# Reading an antibody interface on a helix-turn-helix target

The starting design was an antibody Fv modeled against a helix-turn-helix protein from Lachnospiraceae. All structures and binding effects described here were computed, not measured in a lab.

Target: MQIEKYIADKITFLCEKRDISKYRLSQLSGISQSSLGRIMAQENLPSLITLEKICAALGVTLSQLFSGR

Starting design: VH: EVQLVESGGGLVQPGGSLRLSCAASGFPLPALSIHWVRQAPGKGLEWVASISGYDGHAYYADSVKGRFTISADTSKNTAYLQMNSLRAEDTAVYYCARLINGFGSSSPYNQDYWGQGTLVTVSS VL: DIQMTQSPSSLSASVGDRVTITCRASQSIGDDLAWYQQKPGKAPKLLIYSASTLQSGVPSRFSGSRSGTDFTLTISSLQPEDFATYYCQQYYSEPVTFGQGTKVEIK

Modelled complex:
């Protein structure tokens, strides 16, 4: 599985499990909705810094995000 | 399957109070964010309040802020809308709903859920 | 808050007609727009989300499109069961907001 797809799928799963909207993830993480949209469309590979912010907003670590890899 | 059922509507005088309930089945609260949306007779849909499933924070429309309180009781799988200082303009059918959340094109939860509504009439 | 300006407020049409309803957002919302159908005495029913994606079980005569901040719901061939009121709703930001509705009536 491509890393972009894996990241998008895991973020989507975590958001759905907690019922977090794209708007609220943007607010909690500080990542713009346009950047989140590109990451979720697999059009952009996020930096590790960006991914850490998303993980913190979702209450997981980078290790937990990649546990299925 | 998710189902939402509202109750608690009725006739109340201006300045009075009512508590609406939204009983949920097919998922545990707070796993879903719950919205209250109202519709005055012959009018359109107006968002009123929501409670986030992920952190329990509540949000309110300016027209109800300070008068209405949304909450959830996970032991009863029920969300509530406490309505105080009611006015004639609060007369409406009140729906509880789970709404689409911006991940819909890639989400297996691309399903909204609406109750059937409960009527609140505020009249002197 | 993001205002959703919906037009027309009502229209009359015959079975078989092509019907077009528009909704304009007061700012960019990307594709974060839903269309609902509501019949009297019933809760709204989701037709389209993400501007153009048909909800499961919704007939293919319904379609949605976006051009910038302008959104369109099209019914390609109106059926008797399609006489209802239609609402757009943005979910780009909180609070979510609805258009004022378009009533589709039998001519």
């Amino acid at each position: 599985m491509q890393i972009e797809k894996y990241i998008a799928d895991k973020i989507t799963f975590l958001c759905e499990k907690r019922d977090i909207s794209k708007y609220r993830l943007s607010q909690l993480s500080g990542i713009s909705q346009s950047s989140l949209g590109r990451i979720m469309a697999q059009e952009n590979l996020p930096s590790l810094i960006t991914l850490e912010k998303i993980c913190a907003a979702l209450g997981v670590t980078l290790s937990q995000l990649f546990s299925g890899r | 399957e998710v189902q939402l059922v509202e109750s608690g509507g009725g006739l109340v005088q201006p300045g009075g109070s009512l508590r609406l309930s939204c009983a949920a089945s097919g998922f545990p609260l707070p796993a879903l964010s719950i919205h209250w949306v109202r519709q005055a007779p012959g009018k359109g849909l107006e968002w009123v309040a929501s409670i986030s499933g992920y952190d329990g924070h509540a949000y309110y429309a300016d027209s109800v802020k300070g008068r209405f309180t949304i909450s959830a009781d996970t032991s009863k799988n029920t969300a509530y809308l406490q309505m105080n200082s009611l006015r004639a303009e609060d007369t409406a059918v009140y729906y509880c709903a789970r709404l689409i959340n911006g991940f819909g094109s890639s989400s297996p939860y691309n399903q909204d859920y609406w109750g059937q509504g409960t009527l609140v009439t505020v009249s002197s | 808050d993001i205002q959703m300006t919906q037009s027309p407020s009502s229209l009359s049409a015959s079975v078989g007609d092509r019907v077009t309803i528009t909704c304009r957002a007061s700012q960019s919302i990307g594709d974060d727009l839903a269309w609902y159908q509501q019949k009297p005495g019933k809760a709204p029913k989701l037709l389209i989300y993400s501007a153009s994606t048909l909800q499961s079980g919704v007939p293919s005569r319904f379609s949605g499109s976006r051009s910038g901040t302008d959104f369109t719901l099209t019914i390609s061939s109106l059926q008797p069961e399609d006489f209802a009121t239609y609402y757009c709703q943005q979910y780009y930001s909180e609070p979510v907001t609805f258009g004022q509705g378009t009533k589709v009536e039998i001519k």

Numbering is sequential along each chain. Binder residues carry a VH or VL label, and unlabeled residues belong to the target.

The Fv sat over the target's D19–S21 loop and the helices on either side. VH R98 formed a salt bridge with D19, while VH S33 and VH N101 hydrogen-bonded to it and VH L32 rested against it. From CDR-H2, VH Y54 lay across R18, I20 and L28, and VH Y59 met R24. From CDR-H3, VH F103 covered C15, S21, K22 and M40, while VH S107 and VH Y109 reached E16. VL D32 paired with K22, VL Y92 contacted Q33, and VL S93 and VL E94 leaned on Y23.

Each trial was built on and compared with the baseline, meaning the best design up to that point.

## Trial 1: VH S33F

Following VH S33F, the binder was predicted to bind far less tightly. The CDR-H1 serine had hydrogen-bonded to D19 through its backbone, and to the backbone of D19 through its hydroxyl. The variant could not be placed reliably on the target. Phenylalanine has no hydroxyl and is much larger, so it probably both removed a bond and crowded the loop.

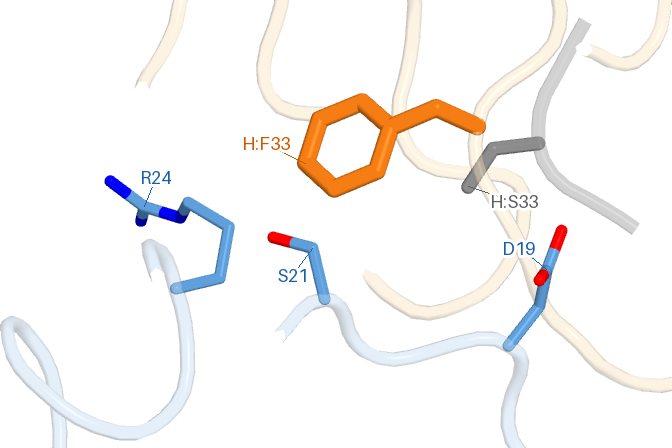
VH S33F laid onto the earlier pose near D19, S21 and R24, with the old side chain gray, the new one orange and target residues blue, as in all the close-ups. The close-ups each come from a single predicted structure, whose polar contacts are dashed; the description keeps to bonds found in a majority of the models.

## Trial 2: VH G102Y

When VH G102Y was modeled, the complex was strongly destabilized. This CDR-H3 glycine had only grazed K22, and with tyrosine no dependable binding arrangement emerged. The position lies between VH N101 and VH F103, both in contact with the target, so there may have been no room for a ring.

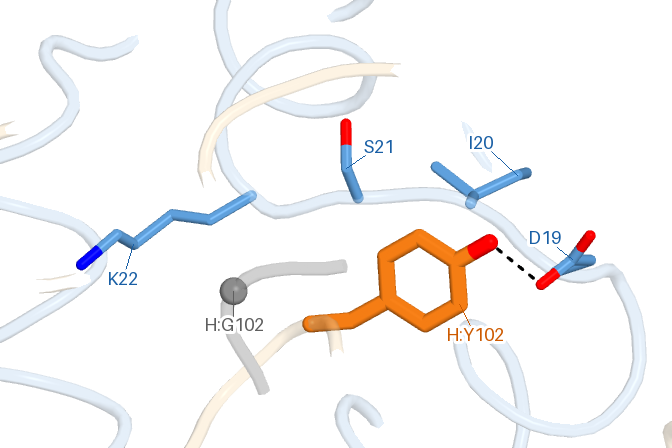
VH G102Y with target D19, I20, S21 and K22.

## Trial 3: VH Y59K + VH R98S + VH S106A

Putting in VH Y59K + VH R98S + VH S106A made predicted affinity fall sharply. VH Y59 had lain against R24 and hydrogen-bonded to it, VH R98 had paired with D19, and VH S106 had no lasting contact. The variant's placement was uncertain. Losing the salt bridge and setting a lysine beside the positive R24 were both plausible causes, but this trial could not separate them.

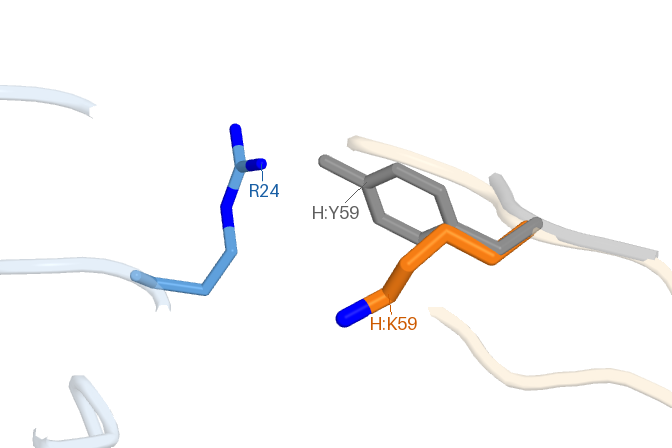
VH Y59K laid onto the earlier pose beside target R24.

## Trial 4: VH G104S + VH Q111R + VL S93E

Following VH G104S + VH Q111R + VL S93E, the binder was expected to bind more tightly. Neither VH position held a steady contact before or after, and VL E93 rested on Y23 as the serine had. The contacts therefore did not explain the gain. An extra acid might suit a face bearing K22 and R24, and replacing glycine might stiffen CDR-H3, but no replacement was tested alone. All three entered the baseline.

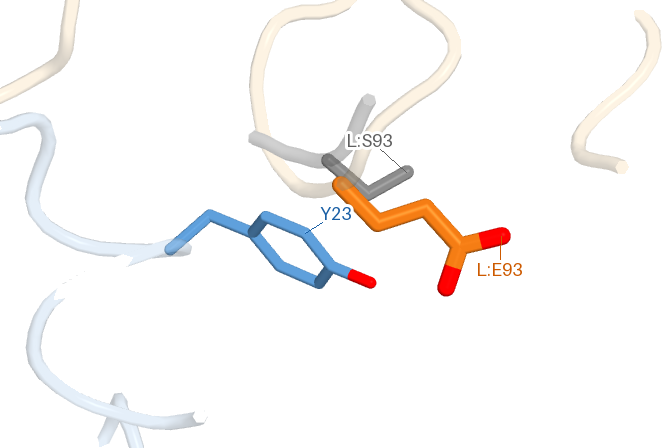
VL S93E against target Y23.

## Trial 5: VL D32G

Modeling VL D32G gave a much less stable complex. The CDR-L1 aspartate had formed a salt bridge with K22, and the glycine variant had no trustworthy docked position. Glycine offers no charge and loosens the backbone, so the likely cost was leaving K22 without its partner.

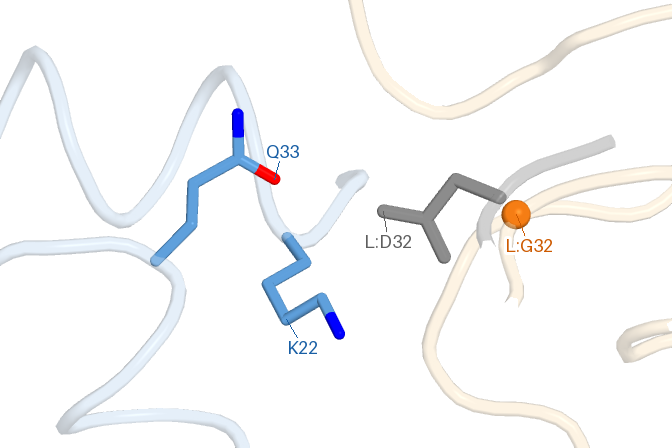
VL D32G with target K22 and Q33.

## Trial 6: VH S33D + VH Y54F + VH R98G

With VH S33D + VH Y54F + VH R98G in the binder, computed affinity dropped steeply. The original residues had supplied hydrogen bonds to D19, aromatic cover for R18, I20 and L28, and the salt bridge to D19, respectively. How the variant sat was unresolved. Adding an acid near D19 while removing its positive partner probably created repulsion. The milder loss of the tyrosine hydroxyl could not be judged in that company.

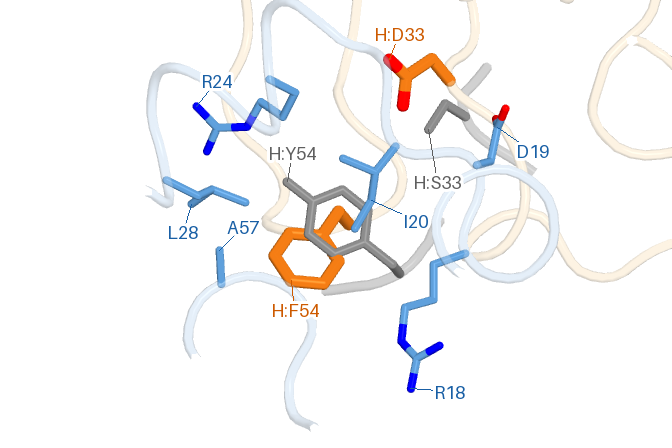
VH Y54F and VH S33D with target R18, D19, I20, R24, L28 and A57.

## Trial 7: VH Y54K

After VH Y54K, binding was predicted to be far weaker. The tyrosine had spread over R18, I20 and L28, whereas the lysine variant found no convincing fit. A flexible, charged chain is probably a poor cover for isoleucine and leucine, and the neighboring R18 could repel it.

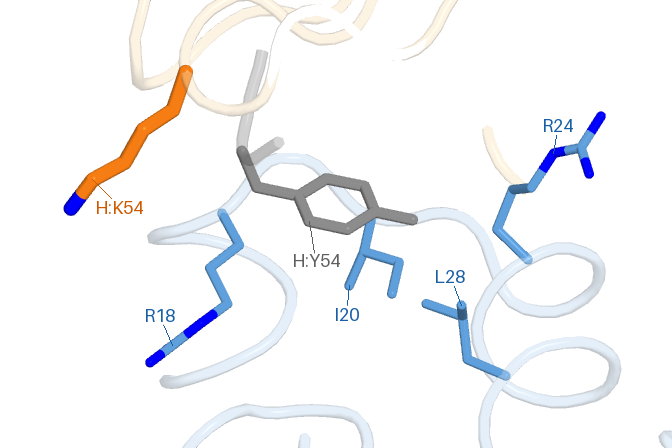
VH Y54K laid onto the earlier pose near target R18, I20, R24 and L28.

## Trial 8: VH G102S

When VH G102S was modeled, the complex was greatly stabilized. Where glycine had just brushed K22, serine settled against it. Elsewhere, VH H57 gained contact with R24 and VH Y59 with Y23, suggesting that the Fv seated more closely. Read alongside the tyrosine in trial 2, this pointed to a pocket with room for only a small side chain. VH S102 joined the baseline.

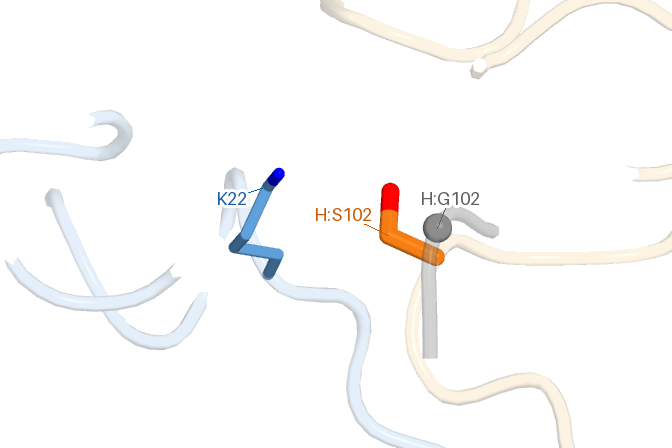
VH G102S beside target K22.

## Trial 9: VH L32V + VH Y54L + VL Y92N

Introducing VH L32V + VH Y54L + VL Y92N lowered predicted affinity by a large margin. In this baseline, VH Y54 also reached A57 and L58 and hydrogen-bonded to the backbone of A57, L58 and G59. Leucine kept only the contacts with R18 and I20. VL N92 retained the backbone hydrogen bond to Q33 but lost the ring's packing, while VH V32 met D19 more firmly than the leucine had.

Elsewhere, a salt bridge from VH D55 to R24 disappeared, along with the contacts of VH H57 with R24 and VH Y59 with Y23. New bonds from VH S102 to the K22 backbone and from VL E94 to R24 did not compensate. The shrunken CDR-H2 footprint was a likely contributor, though it was not isolated.

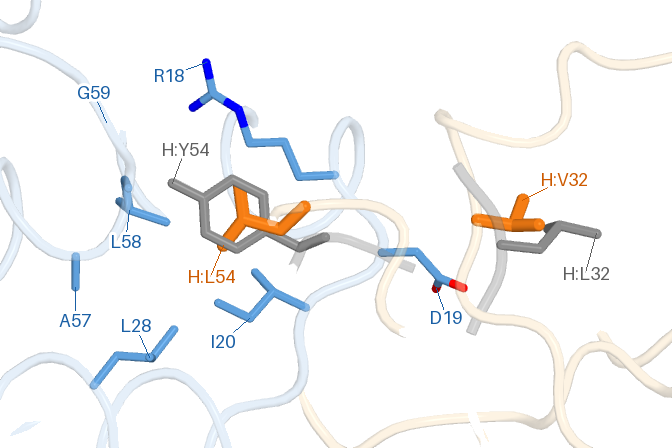
VH Y54L and VH L32V with target R18, D19, I20, L28, A57, L58 and G59.

## Trial 10: VH A31S

Following VH A31S, the binder was predicted to bind less tightly. The CDR-H1 alanine had skimmed R18 and D19, and serine skimmed K17 and D19 instead. Such faint contacts did not account for the loss, although a hydroxyl that sheds water without gaining a hydrogen bond can be costly.

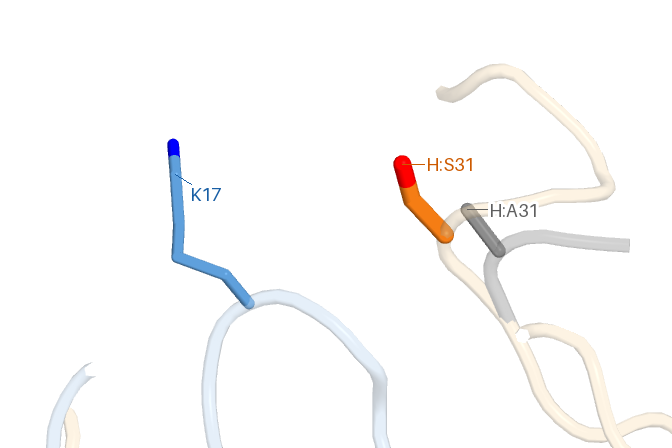
VH A31S near target K17.

## Trial 11: VH Y59H

When VH Y59H was modeled, the complex was essentially unaffected. Tyrosine had rested on Y23 and R24 and hydrogen-bonded to R24, while histidine kept only a light touch on Y23. Those contacts apparently contributed little net benefit. The baseline kept its tyrosine.

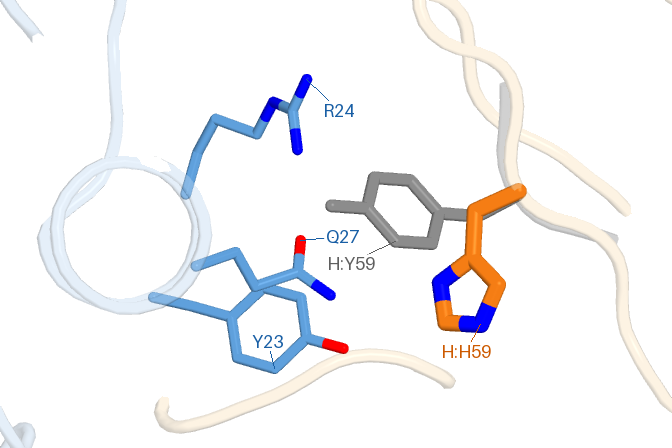
VH Y59H with target Y23, R24 and Q27.

## Trial 12: VH R98H

Putting VH R98H into the binder cut computed affinity sharply. The salt bridge to D19 gave way to a glancing contact, and an added hydrogen bond from VH S33 to D19 did not make up for it. Histidine is shorter than arginine and mostly uncharged at neutral pH. Because this replacement came alone, it supported the inference that D19 needs a long, positive partner here.

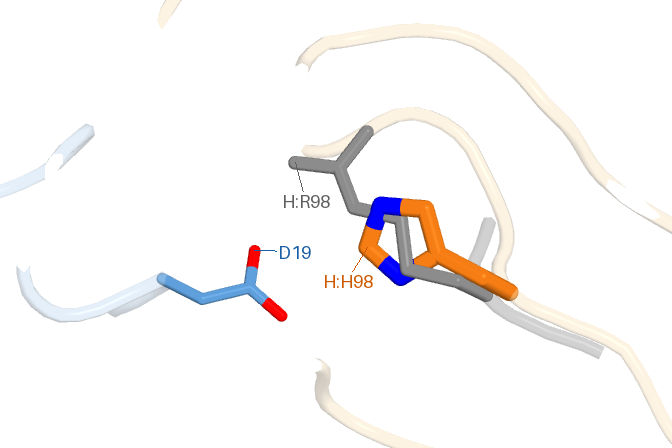
VH R98H beside target D19.

## Trial 13: VH F103G

Following VH F103G, much weaker binding was expected. The phenylalanine had nestled among T12, C15, S21, K22, L25 and M40. Glycine only skirted that patch and no longer reached L25 or M40, and the salt bridge from VL D32 to K22 also vanished. VH S102 gained a hydrogen bond to the K22 backbone and VH S104 met E16, but these small contacts seemed no substitute for burying a hydrophobic ring.

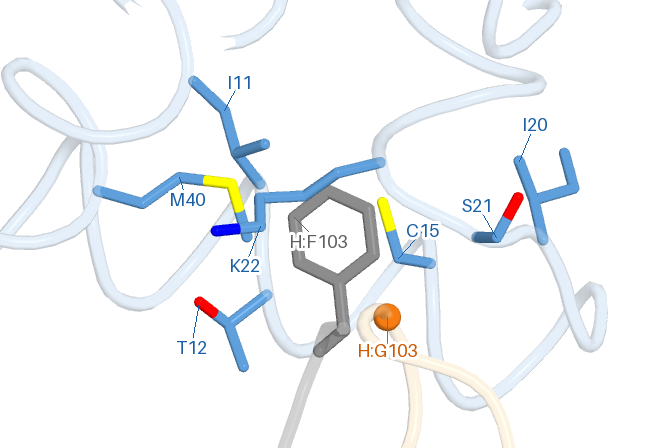
VH F103G with target I11, T12, C15, I20, S21, K22 and M40.

## Trial 14: VH H57E + VH R98T + VL Y92S

When VH H57E + VH R98T + VL Y92S was modeled, the complex was heavily destabilized. VH E57 lost the histidine's contact with R24 despite its complementary charge, and VH T98 did not engage D19. VL S92 kept the backbone bond to Q33 without the ring's packing.

VH S33 also lost its bond to the D19 backbone, and VH Y54 let go of L28 and the A57 backbone, while VH S102 gained a bond to the K22 backbone. The missing arginine was a reasonable suspect given trial 12, but the other replacements may have contributed.

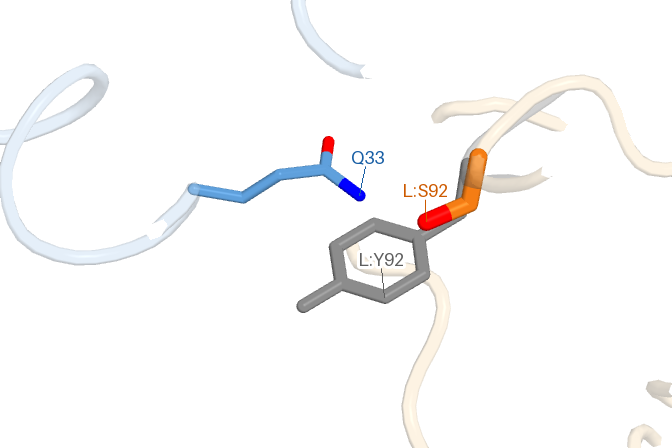
VL Y92S beside target Q33.

## Trial 15: VH S52G

With VH S52G in the binder, predicted affinity held about level. The CDR-H2 serine had been at the edge of contact with R24, and glycine made no persistent contact. The side chain seemed to be doing little. The baseline stayed as it was.

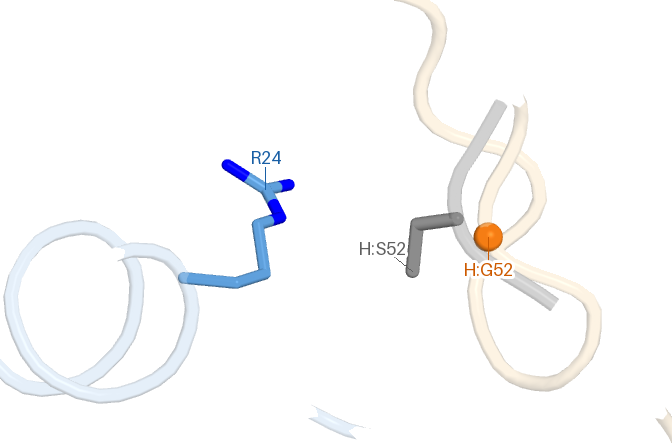
VH S52G near target R24.

## Trial 16: VH N101S

After VH N101S, the binder was predicted to hold the target far less tightly. Asparagine had hydrogen-bonded to D19 and lain against S21, and serine did neither. Both residues are polar, but serine was probably too short to span the gap.

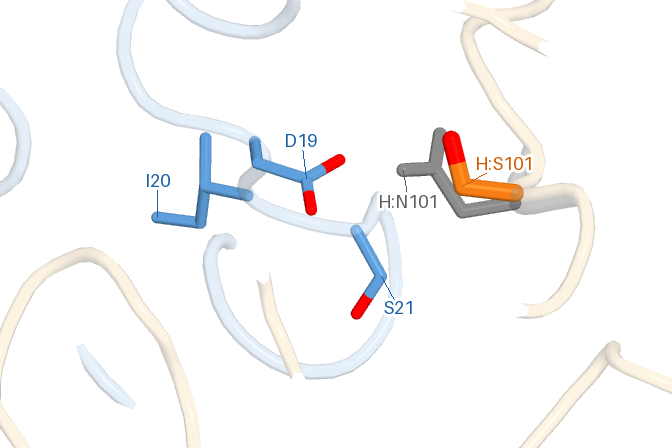
VH N101S with target D19, I20 and S21.

## Trial 17: VH R98Y + VH N101F + VL E94F

Modeling VH R98Y + VH N101F + VL E94F severely destabilized the complex. The original residues had provided the salt bridge to D19, contacts with D19 and S21, and packing against Y23, respectively. No credible bound arrangement remained. Aromatic rings probably suited the charged D19 poorly, though the blame could not be divided and the VL replacement's own effect stayed unknown.

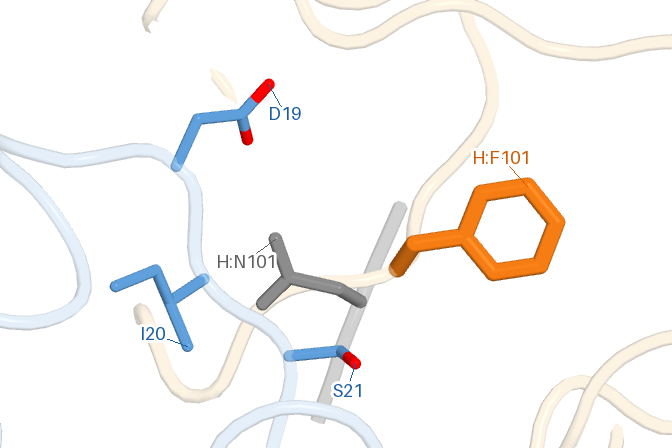
VH N101F with target D19, I20 and S21.

## Trial 18: VH S105K

Putting VH S105K into the binder raised predicted affinity. The CDR-H3 serine had made no stable contact, whereas lysine lay against T12 and hydrogen-bonded to E16 through its backbone. VH S106 also gained a backbone bond to E16, VH Y109 came back against E16, and VH F103 extended to I11. No salt bridge from the lysine appeared, so the gain may have come from the loop settling along the target's first helix. VH K105 was carried forward.

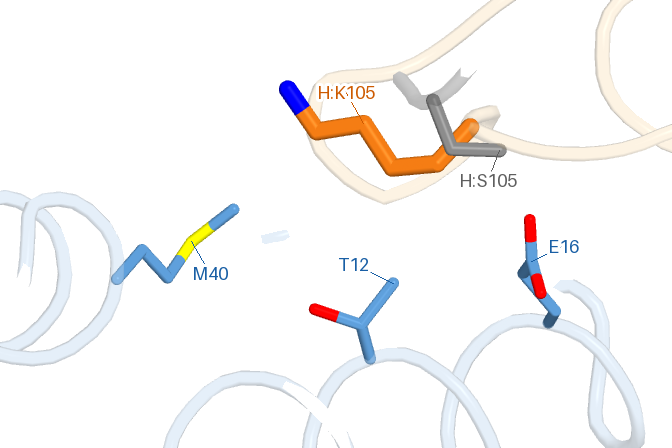
VH S105K with target T12, E16 and M40.

## The resulting design

The best design overall carried VH G102S + VH G104S + VH S105K + VH Q111R + VL S93E. It was predicted to bind far better than the start, and its interface was modeled with confidence.

Final design: VH: EVQLVESGGGLVQPGGSLRLSCAASGFPLPALSIHWVRQAPGKGLEWVASISGYDGHAYYADSVKGRFTISADTSKNTAYLQMNSLRAEDTAVYYCARLINSFSKSSPYNRDYWGQGTLVTVSS VL: DIQMTQSPSSLSASVGDRVTITCRASQSIGDDLAWYQQKPGKAPKLLIYSASTLQSGVPSRFSGSRSGTDFTLTISSLQPEDFATYYCQQYYEEPVTFGQGTKVEIK

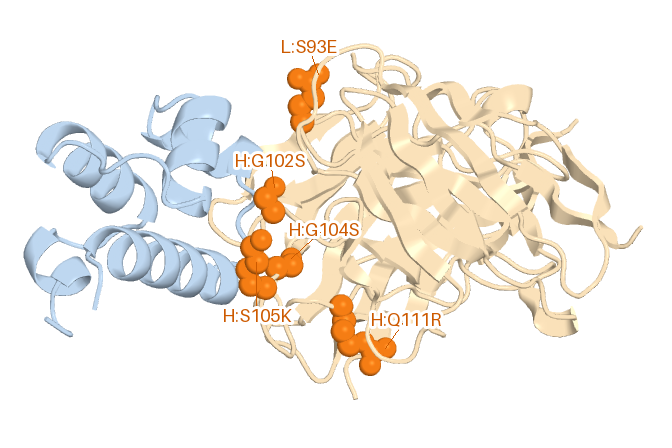
The whole final complex, with the target pale blue, the binder pale orange and side chains that differ from the start as orange spheres.

## What this target wants from a binder

The predictions favored polar partners around the D19–S21 loop: a long, positive arginine at VH 98, a small hydrogen-bonding serine at VH 33, and asparagine at VH 101, which in the final model kept its contact with S21 but not its bond to D19. K22 was best served by an acid at VL 32 and a small serine at VH 102.

They also favored aromatic rings on both sides of that loop. VH F103 filled the patch around I11, C15, L25 and M40, while VH Y54 covered R18, I20 and L28 and bonded to the backbone from A57 to G59. Lysine at VH 105 extended the interface toward T12 and E16, and alanine was preferred to serine at VH 31. VH 52 and VH 59 tolerated the smaller residues tried there alone.

The changes the predictions argued against were bulky rings at VH 33 or VH 102, lysine at VH 54, stripping the ring from VH 103, shortening VH 101, and removing the charged partner of either D19 or K22.